# A minibinder against PTS sugar transporter subunit IIA

A tyrosine stood at one edge of the binding site on PTS sugar transporter subunit IIA, offering both an aromatic ring and a hydroxyl group. Its helix mixed nonpolar side chains with charged ones, and nearby loops presented methionines, acidic residues and exposed backbone. All structures and binding outcomes described here were computed from models of the target and binder together, not measured.

Target sequence: MKILEYLAPERVKLNLEGKTKIEIIKEVAQLFVKSGVLDSENLEEFVREINEREKLTPTGMQDGIAIPHARTPLVTKISLALGISSEGVDFESMDGEPSKLIFMIAAPEETKKEHLDLLAEISKLSYEEELVEQIENVKSAEEIFEKLKNI

Starting binder, 93 residues: NKISEEDKELYRKRVERILNMYESKEDPNPKRLYLQFLSAFQIAVTEVEKDQGVDASELLDAVEEAEDVDDDDLKQETVDELMDEFEELLENN

Computed backbone of the complex, before any changes:
Amino acid sequence: MKILEYLAPERVKLNLEGKTKIEIIKEVAQLFVKSGVLDSENLEEFVREINEREKLTPTGMQDGIAIPHARTPLVTKISLALGISSEGVDFESMDGEPSKLIFMIAAPEETKKEHLDLLAEISKLSYEEELVEQIENVKSAEEIFEKLKNI
Amino acid sequence: NKISEEDKELYRKRVERILNMYESKEDPNPKRLYLQFLSAFQIAVTEVEKDQGVDASELLDAVEEAEDVDDDDLKQETVDELMDEFEELLENN
């Protein structure tokens, strides 16, 4: 399984402007609309689903990575978006660090196993300290795809 | 499906890091911290299953059932049991 199979250039935003978790979730969620995998009329409901999932348990992992996600009927296939916040945003990570790489997953209910596999692949990035730092400093979505193509 | 001793040690360290973070962090809502541990643990178990081709379905089911534990004393017991089951998964493969 490759992370890039779920990502598209239109679902990458290098310079997130949000200052809070709620603002970041809304900002990254819009990338699904931009790429056409989520209908614009469903954006508000999708954001609500992500925020409610986040309230149950924070998705800030560790080493600057957060993986906000929801299982939802609003998409037809697993889709991934990536936002980069250079200053980081508090996602209540277990290690107490701000999150700079925001990987958002929208997954249909019937894809539970594939969804968990993707979460595991993204989590493995925390073992690649040099790669995470390189991703934080990229200047284009093309560079993101270059950095991730072999993982 | 034999997991190398090097890989077993790597997986132990990753899960032990998750446990240490859970045991050292404080949250006004202990249930949220507990569920955060379960989520991280589930991901770590999924990593072993995917990377090594082992069947971790019983352990993953136990994690899902653990989400319903509300008693604080039972939460720590459950965490300890899940850690033991993780070690058994590694030792049996």

Each round made one swap in the parent, the best binder up to that point.

## Helix 2 and the target's loops

In round 1, F37A gave a binder predicted to be looser than the parent. The phenylalanine, on binder helix 2, had only grazed target M94, and the alanine grazed target Y127 instead. The binder shifted, losing a backbone hydrogen bond between its Q36 and target T57, and the packing of its E47 against target K124. The ring may have braced the binder in a shape that supported those contacts.

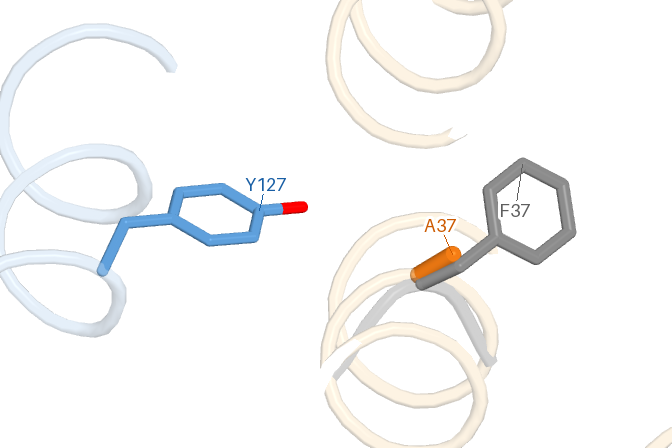
F37A near target Y127, with the old binder laid onto the new pose, the old side chain gray, the new one orange and the target blue. Only one of the repeated predictions is pictured each time, with dashes for its possible hydrogen bonds; the description keeps to bonds found in a majority of the models.

The R32K variant of round 2 was predicted to bind less strongly than the parent. At this helix 2 position, lysine kept both the packing against target P58 and the salt bridge to target E92. Binder R17 gained contact with target Q62, while binder K25 lost its hydrogen bond to the backbone of target E92. Charge alone seemed insufficient, perhaps because arginine's broader head organized this polar cluster better.

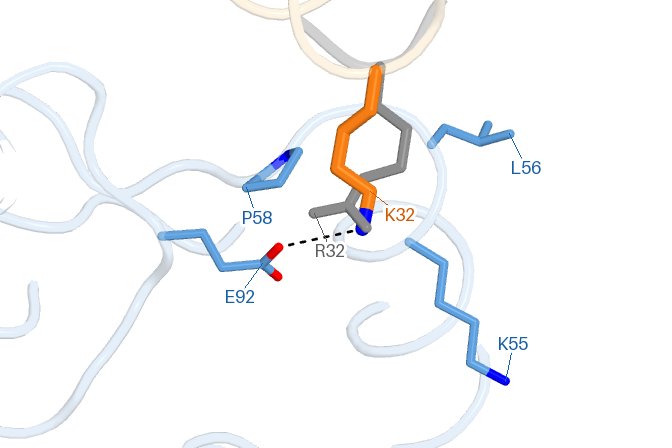
R32K beside target K55, L56, P58 and E92.

In round 3, L35H on helix 2 was computed to disfavor binding strongly. Leucine had only brushed target L56 and T57, yet the histidine variant could not be placed reliably on the target. A polar ring may have fitted poorly here, but such light contacts did not explain so large a loss.

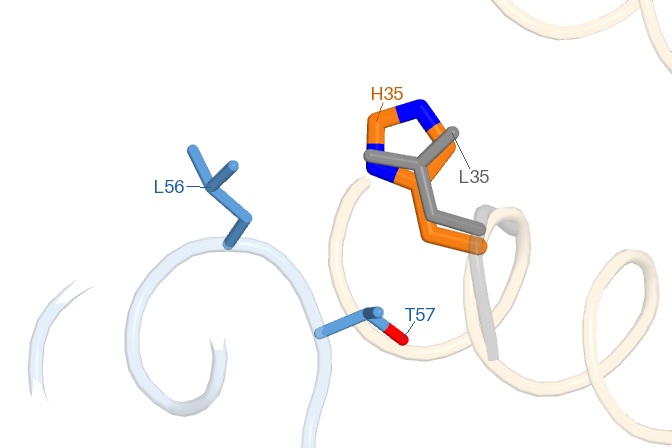
L35H laid onto the parent's pose, near target L56 and T57.

## Helix against helix

Round 4 tried T46F, and the predicted verdict was an impaired binder. Threonine on helix 2 had rested against target L116 and A120, whereas phenylalanine kept L116 but traded A120 for the charged K113 and D117. Binder K50 gained a salt bridge to target D117 and lost contact with target M1. The ring was probably too bulky for the space over A120.

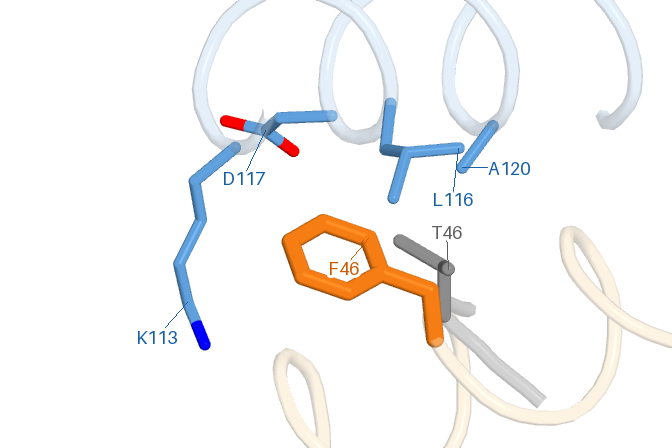
T46F among target K113, L116, D117 and A120.

Under I43A, in round 5, modelled binding was far worse. Isoleucine had reached from helix 2 into a nonpolar patch formed by target M61, L119 and A120, while alanine scarcely reached A120 and S123. Binder L35 gained contact with target T57, but binder Q36 lost its backbone hydrogen bond there, and binder Q42 and T46 came away from target L116. Leaving the patch unfilled apparently loosened the surrounding interface too.

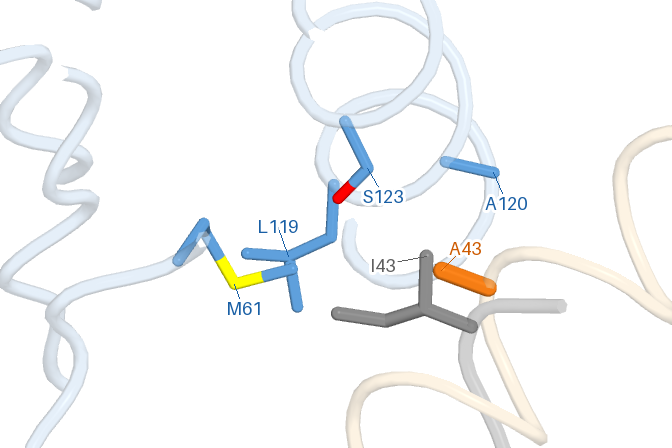
I43A facing target M61, L119, A120 and S123.

## Helices 1 and 4

For Y11W, in round 6, the predicted binding outlook was positive, and the variant became the parent. Tyrosine on helix 1 had made no lasting target contact, whereas tryptophan lightly touched target Y127. Binder R32 gained a backbone hydrogen bond to target T57, and binder L35 and D51 settled against target T57 and K124 respectively, although binder K50 left target M1. The larger ring may have helped mainly by adjusting how the binder sat.

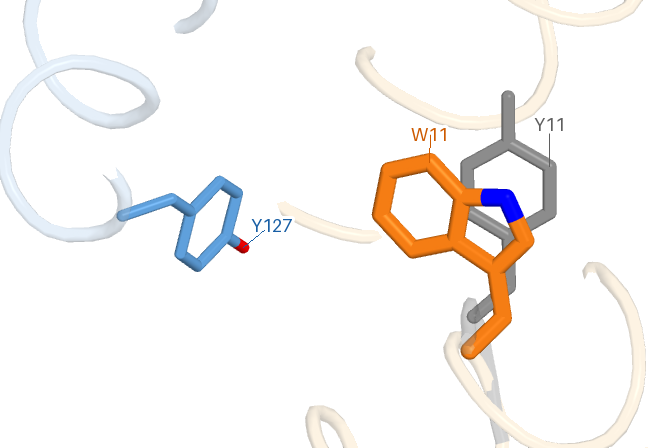
Y11W beside target Y127.

Round 7 introduced D72P, and the binder was expected to be looser than its new parent. Neither residue at this helix 4 position held any contact with the target, but the backbone hydrogen bond between binder R32 and target T57 disappeared. Proline restricts the backbone and lacks an amide hydrogen, so it may have acted through the binder's fold.

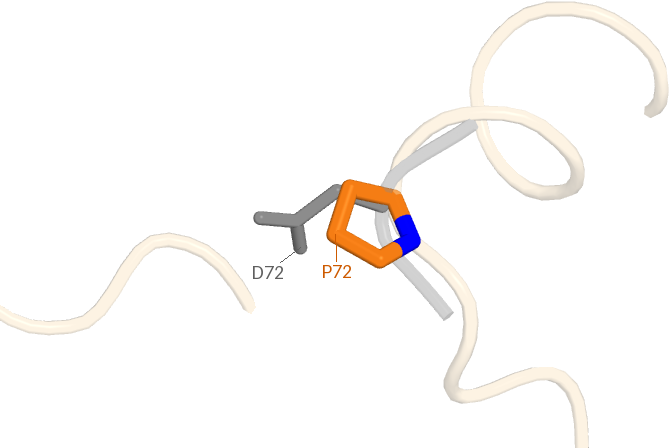
D72P, with no target residue close enough to be drawn.

## The glutamines of helix 2

The Q36M variant of round 8 was predicted to bind far less strongly than the parent. Glutamine had lain against target P58 and M94 and hydrogen-bonded to the backbone of target G60 and E92, with a further backbone hydrogen bond to target T57. With methionine, no dependable binding arrangement emerged. Methionine has similar reach but no amide, which suggested that packing could not replace the hydrogen bonds.

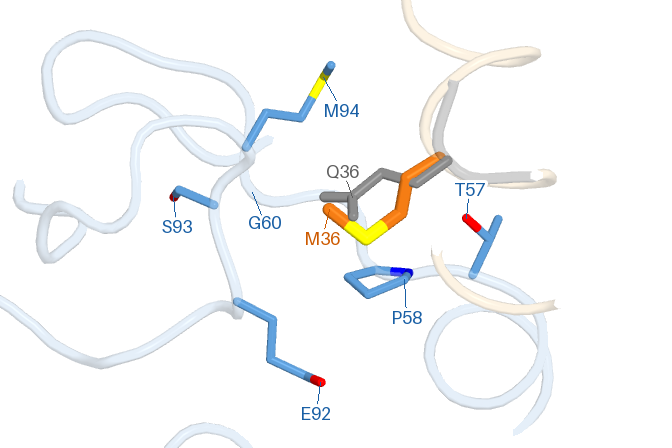
Q36M laid onto the parent's pose, among target T57, P58, G60, E92, S93 and M94.

In round 9, Q42F was predicted to weigh heavily against binding. Glutamine had leaned on target L116, and phenylalanine touched both L116 and A120, but with the binder in a different pose. The ring possibly could not fit the original arrangement, so added nonpolar contact came at the expense of the wider fit.

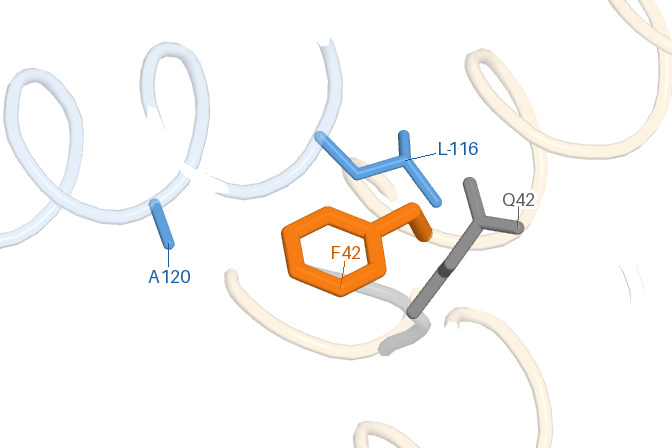
Q42F against target L116 and A120.

## The charged end of helix 2

The computed verdict on K50Y, in round 10, was a weaker binder. The parent's lysine had lain against target D117 and formed a salt bridge with it. Tyrosine instead met target L56, with the binder docked differently. Losing the charge pair probably removed something that held helix 2 in register.

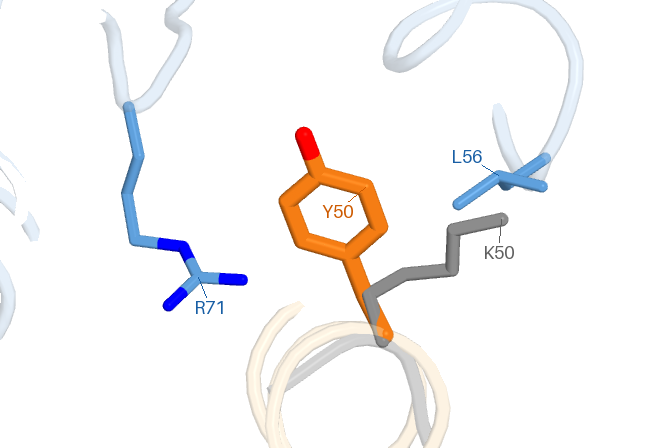
K50Y near target L56 and R71, with the old binder laid onto the new pose.

With K50E, in round 11, predicted binding was far worse. Glutamate also left target D117 for L56, and the pose shifted. Binder R32 and Q36 lost their backbone hydrogen bonds to target T57, and binder D51 lost its packing against target K124. Repulsion from the acidic target D117 and E121 could explain why reversing the charge cost more than removing it.

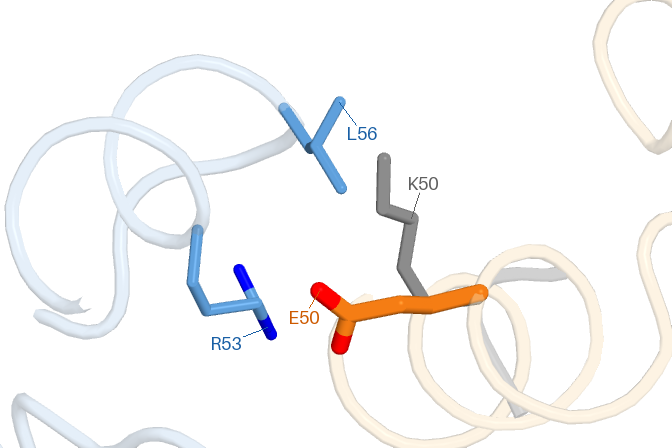
K50E near target R53 and L56, with the old binder laid onto the new pose.

For E47A, in round 12, the modelled outlook was favorable, and the swap was carried forward alongside Y11W. Glutamate had touched target A120, K124 and Y127 and hydrogen-bonded to S123 and Y127. Alanine kept only the K124 contact, and binder R17 lost its hydrogen bond to target Q62. The contacts alone did not explain the gain. Partly burying a carboxylate may have cost more than its bonds repaid, and alanine also suits a helix well.

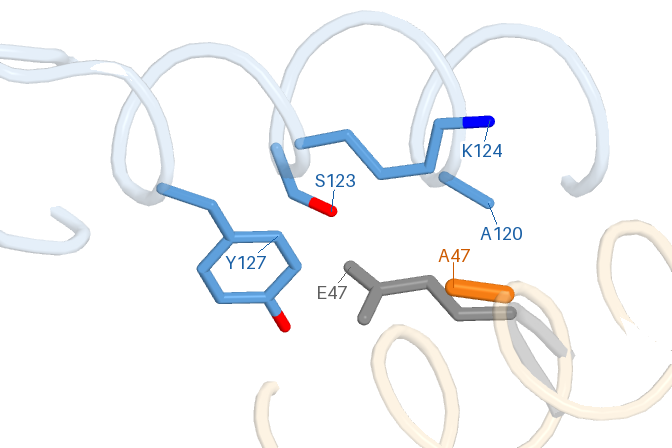
E47A facing target A120, S123, K124 and Y127.

## Along the binding face of helix 2

Round 13 tried Q36L, giving a binder predicted to be far looser than the parent. Glutamine had still touched target P58 and M94 and bonded to the backbone of G60 and E92, whereas the leucine variant found no convincing pose. Like methionine, leucine offered those backbone groups no side-chain partner, the likely reason for the loss.

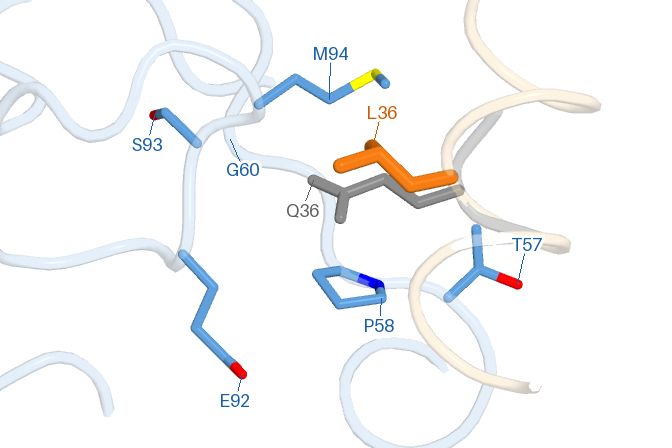
Q36L laid onto the parent's pose, among target T57, P58, G60, E92, S93 and M94.

The I43V variant of round 14 was predicted to bind about as strongly as the parent, which was retained. Valine, one carbon smaller, lost target M61 but kept L119 and A120. Set beside the alanine result, this suggested that a branched nonpolar side chain covering those two residues was enough.

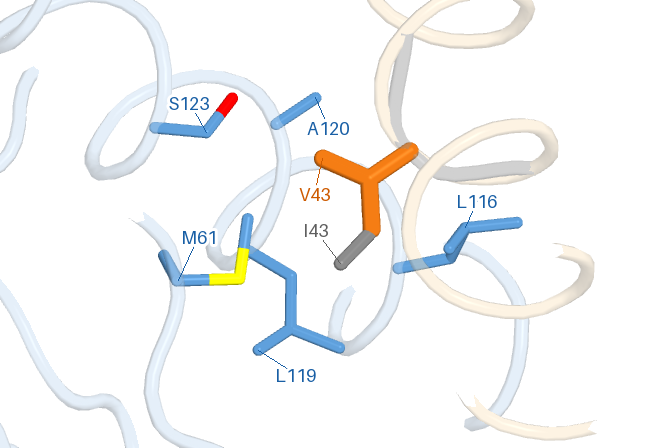
I43V among target M61, L116, L119, A120 and S123.

In round 15, Q36A was computed to hinder binding severely. The packing against target P58 and M94 and the bonds to G60 and E92 vanished, and alanine lay against target L56 in a different pose. Since a small replacement fared as badly as the larger ones, the missing amide seemed a better explanation than crowding.

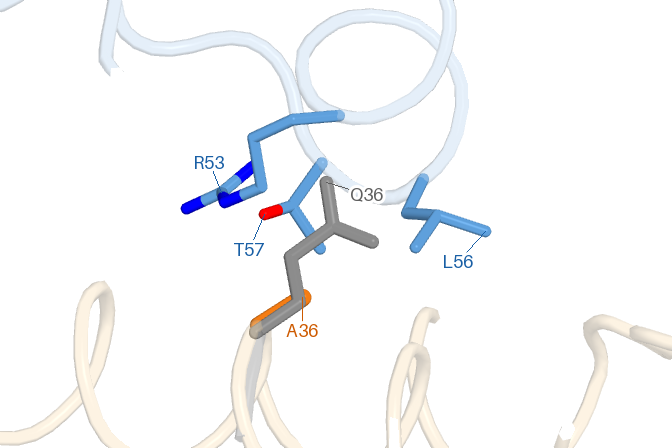
Q36A near target R53, L56 and T57, with the old binder laid onto the new pose.

Round 16 tested E49A, and the predicted verdict was a poorer binder. Glutamate had formed a salt bridge with target K113, while alanine made no persistent contact, and binder K50 also lost its packing against target E121. Unlike the glutamate at position 47, this one had a direct charge partner, which plausibly made it worth keeping.

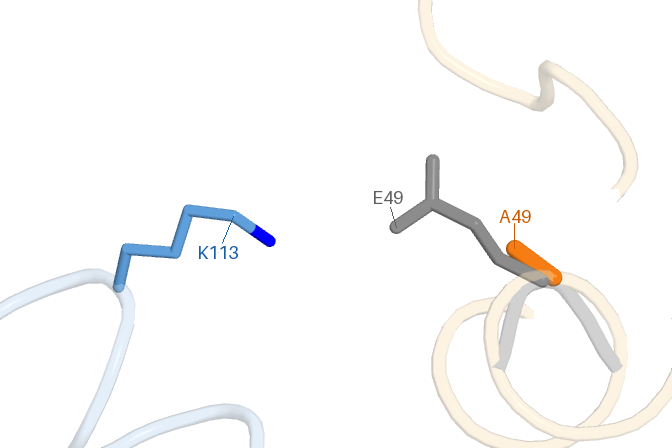
E49A beside target K113.

## The interface as a whole

The best design carried Y11W and E47A and was predicted to bind far better than the starting binder. In its confidently modelled interface, binder W11 and R14 both rested against target Y127.

Final sequence: NKISEEDKELWRKRVERILNMYESKEDPNPKRLYLQFLSAFQIAVTAVEKDQGVDASELLDAVEEAEDVDDDDLKQETVDELMDEFEELLENN

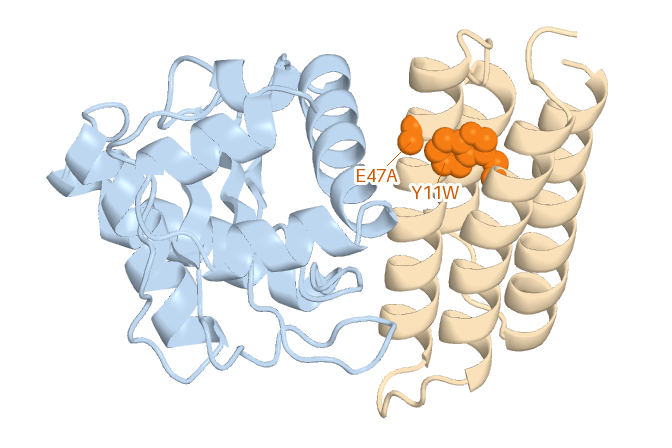
The final complex, with the target pale blue, the binder pale orange and the side chains changed by Y11W and E47A as orange spheres.

The predictions favored an interface carried by binder helix 2. They called for glutamine at position 36 to hydrogen-bond to the target's loop backbone, and isoleucine or valine at 43 to cover target L119 and A120. Around these they favored complementary charges, with binder R32, E49 and K50 facing target E92, K113 and D117 respectively. Near target Y127, they preferred tryptophan to tyrosine at binder position 11 and alanine to glutamate at 47.

The swaps they disfavored most were nonpolar residues at binder position 36, alanine at 43, histidine at 35, phenylalanine at 42 and a negative charge at 50. They also argued against a bulky ring at 46, removing the ring at 37 and placing proline at 72, even though the last two positions made little or no contact with the target.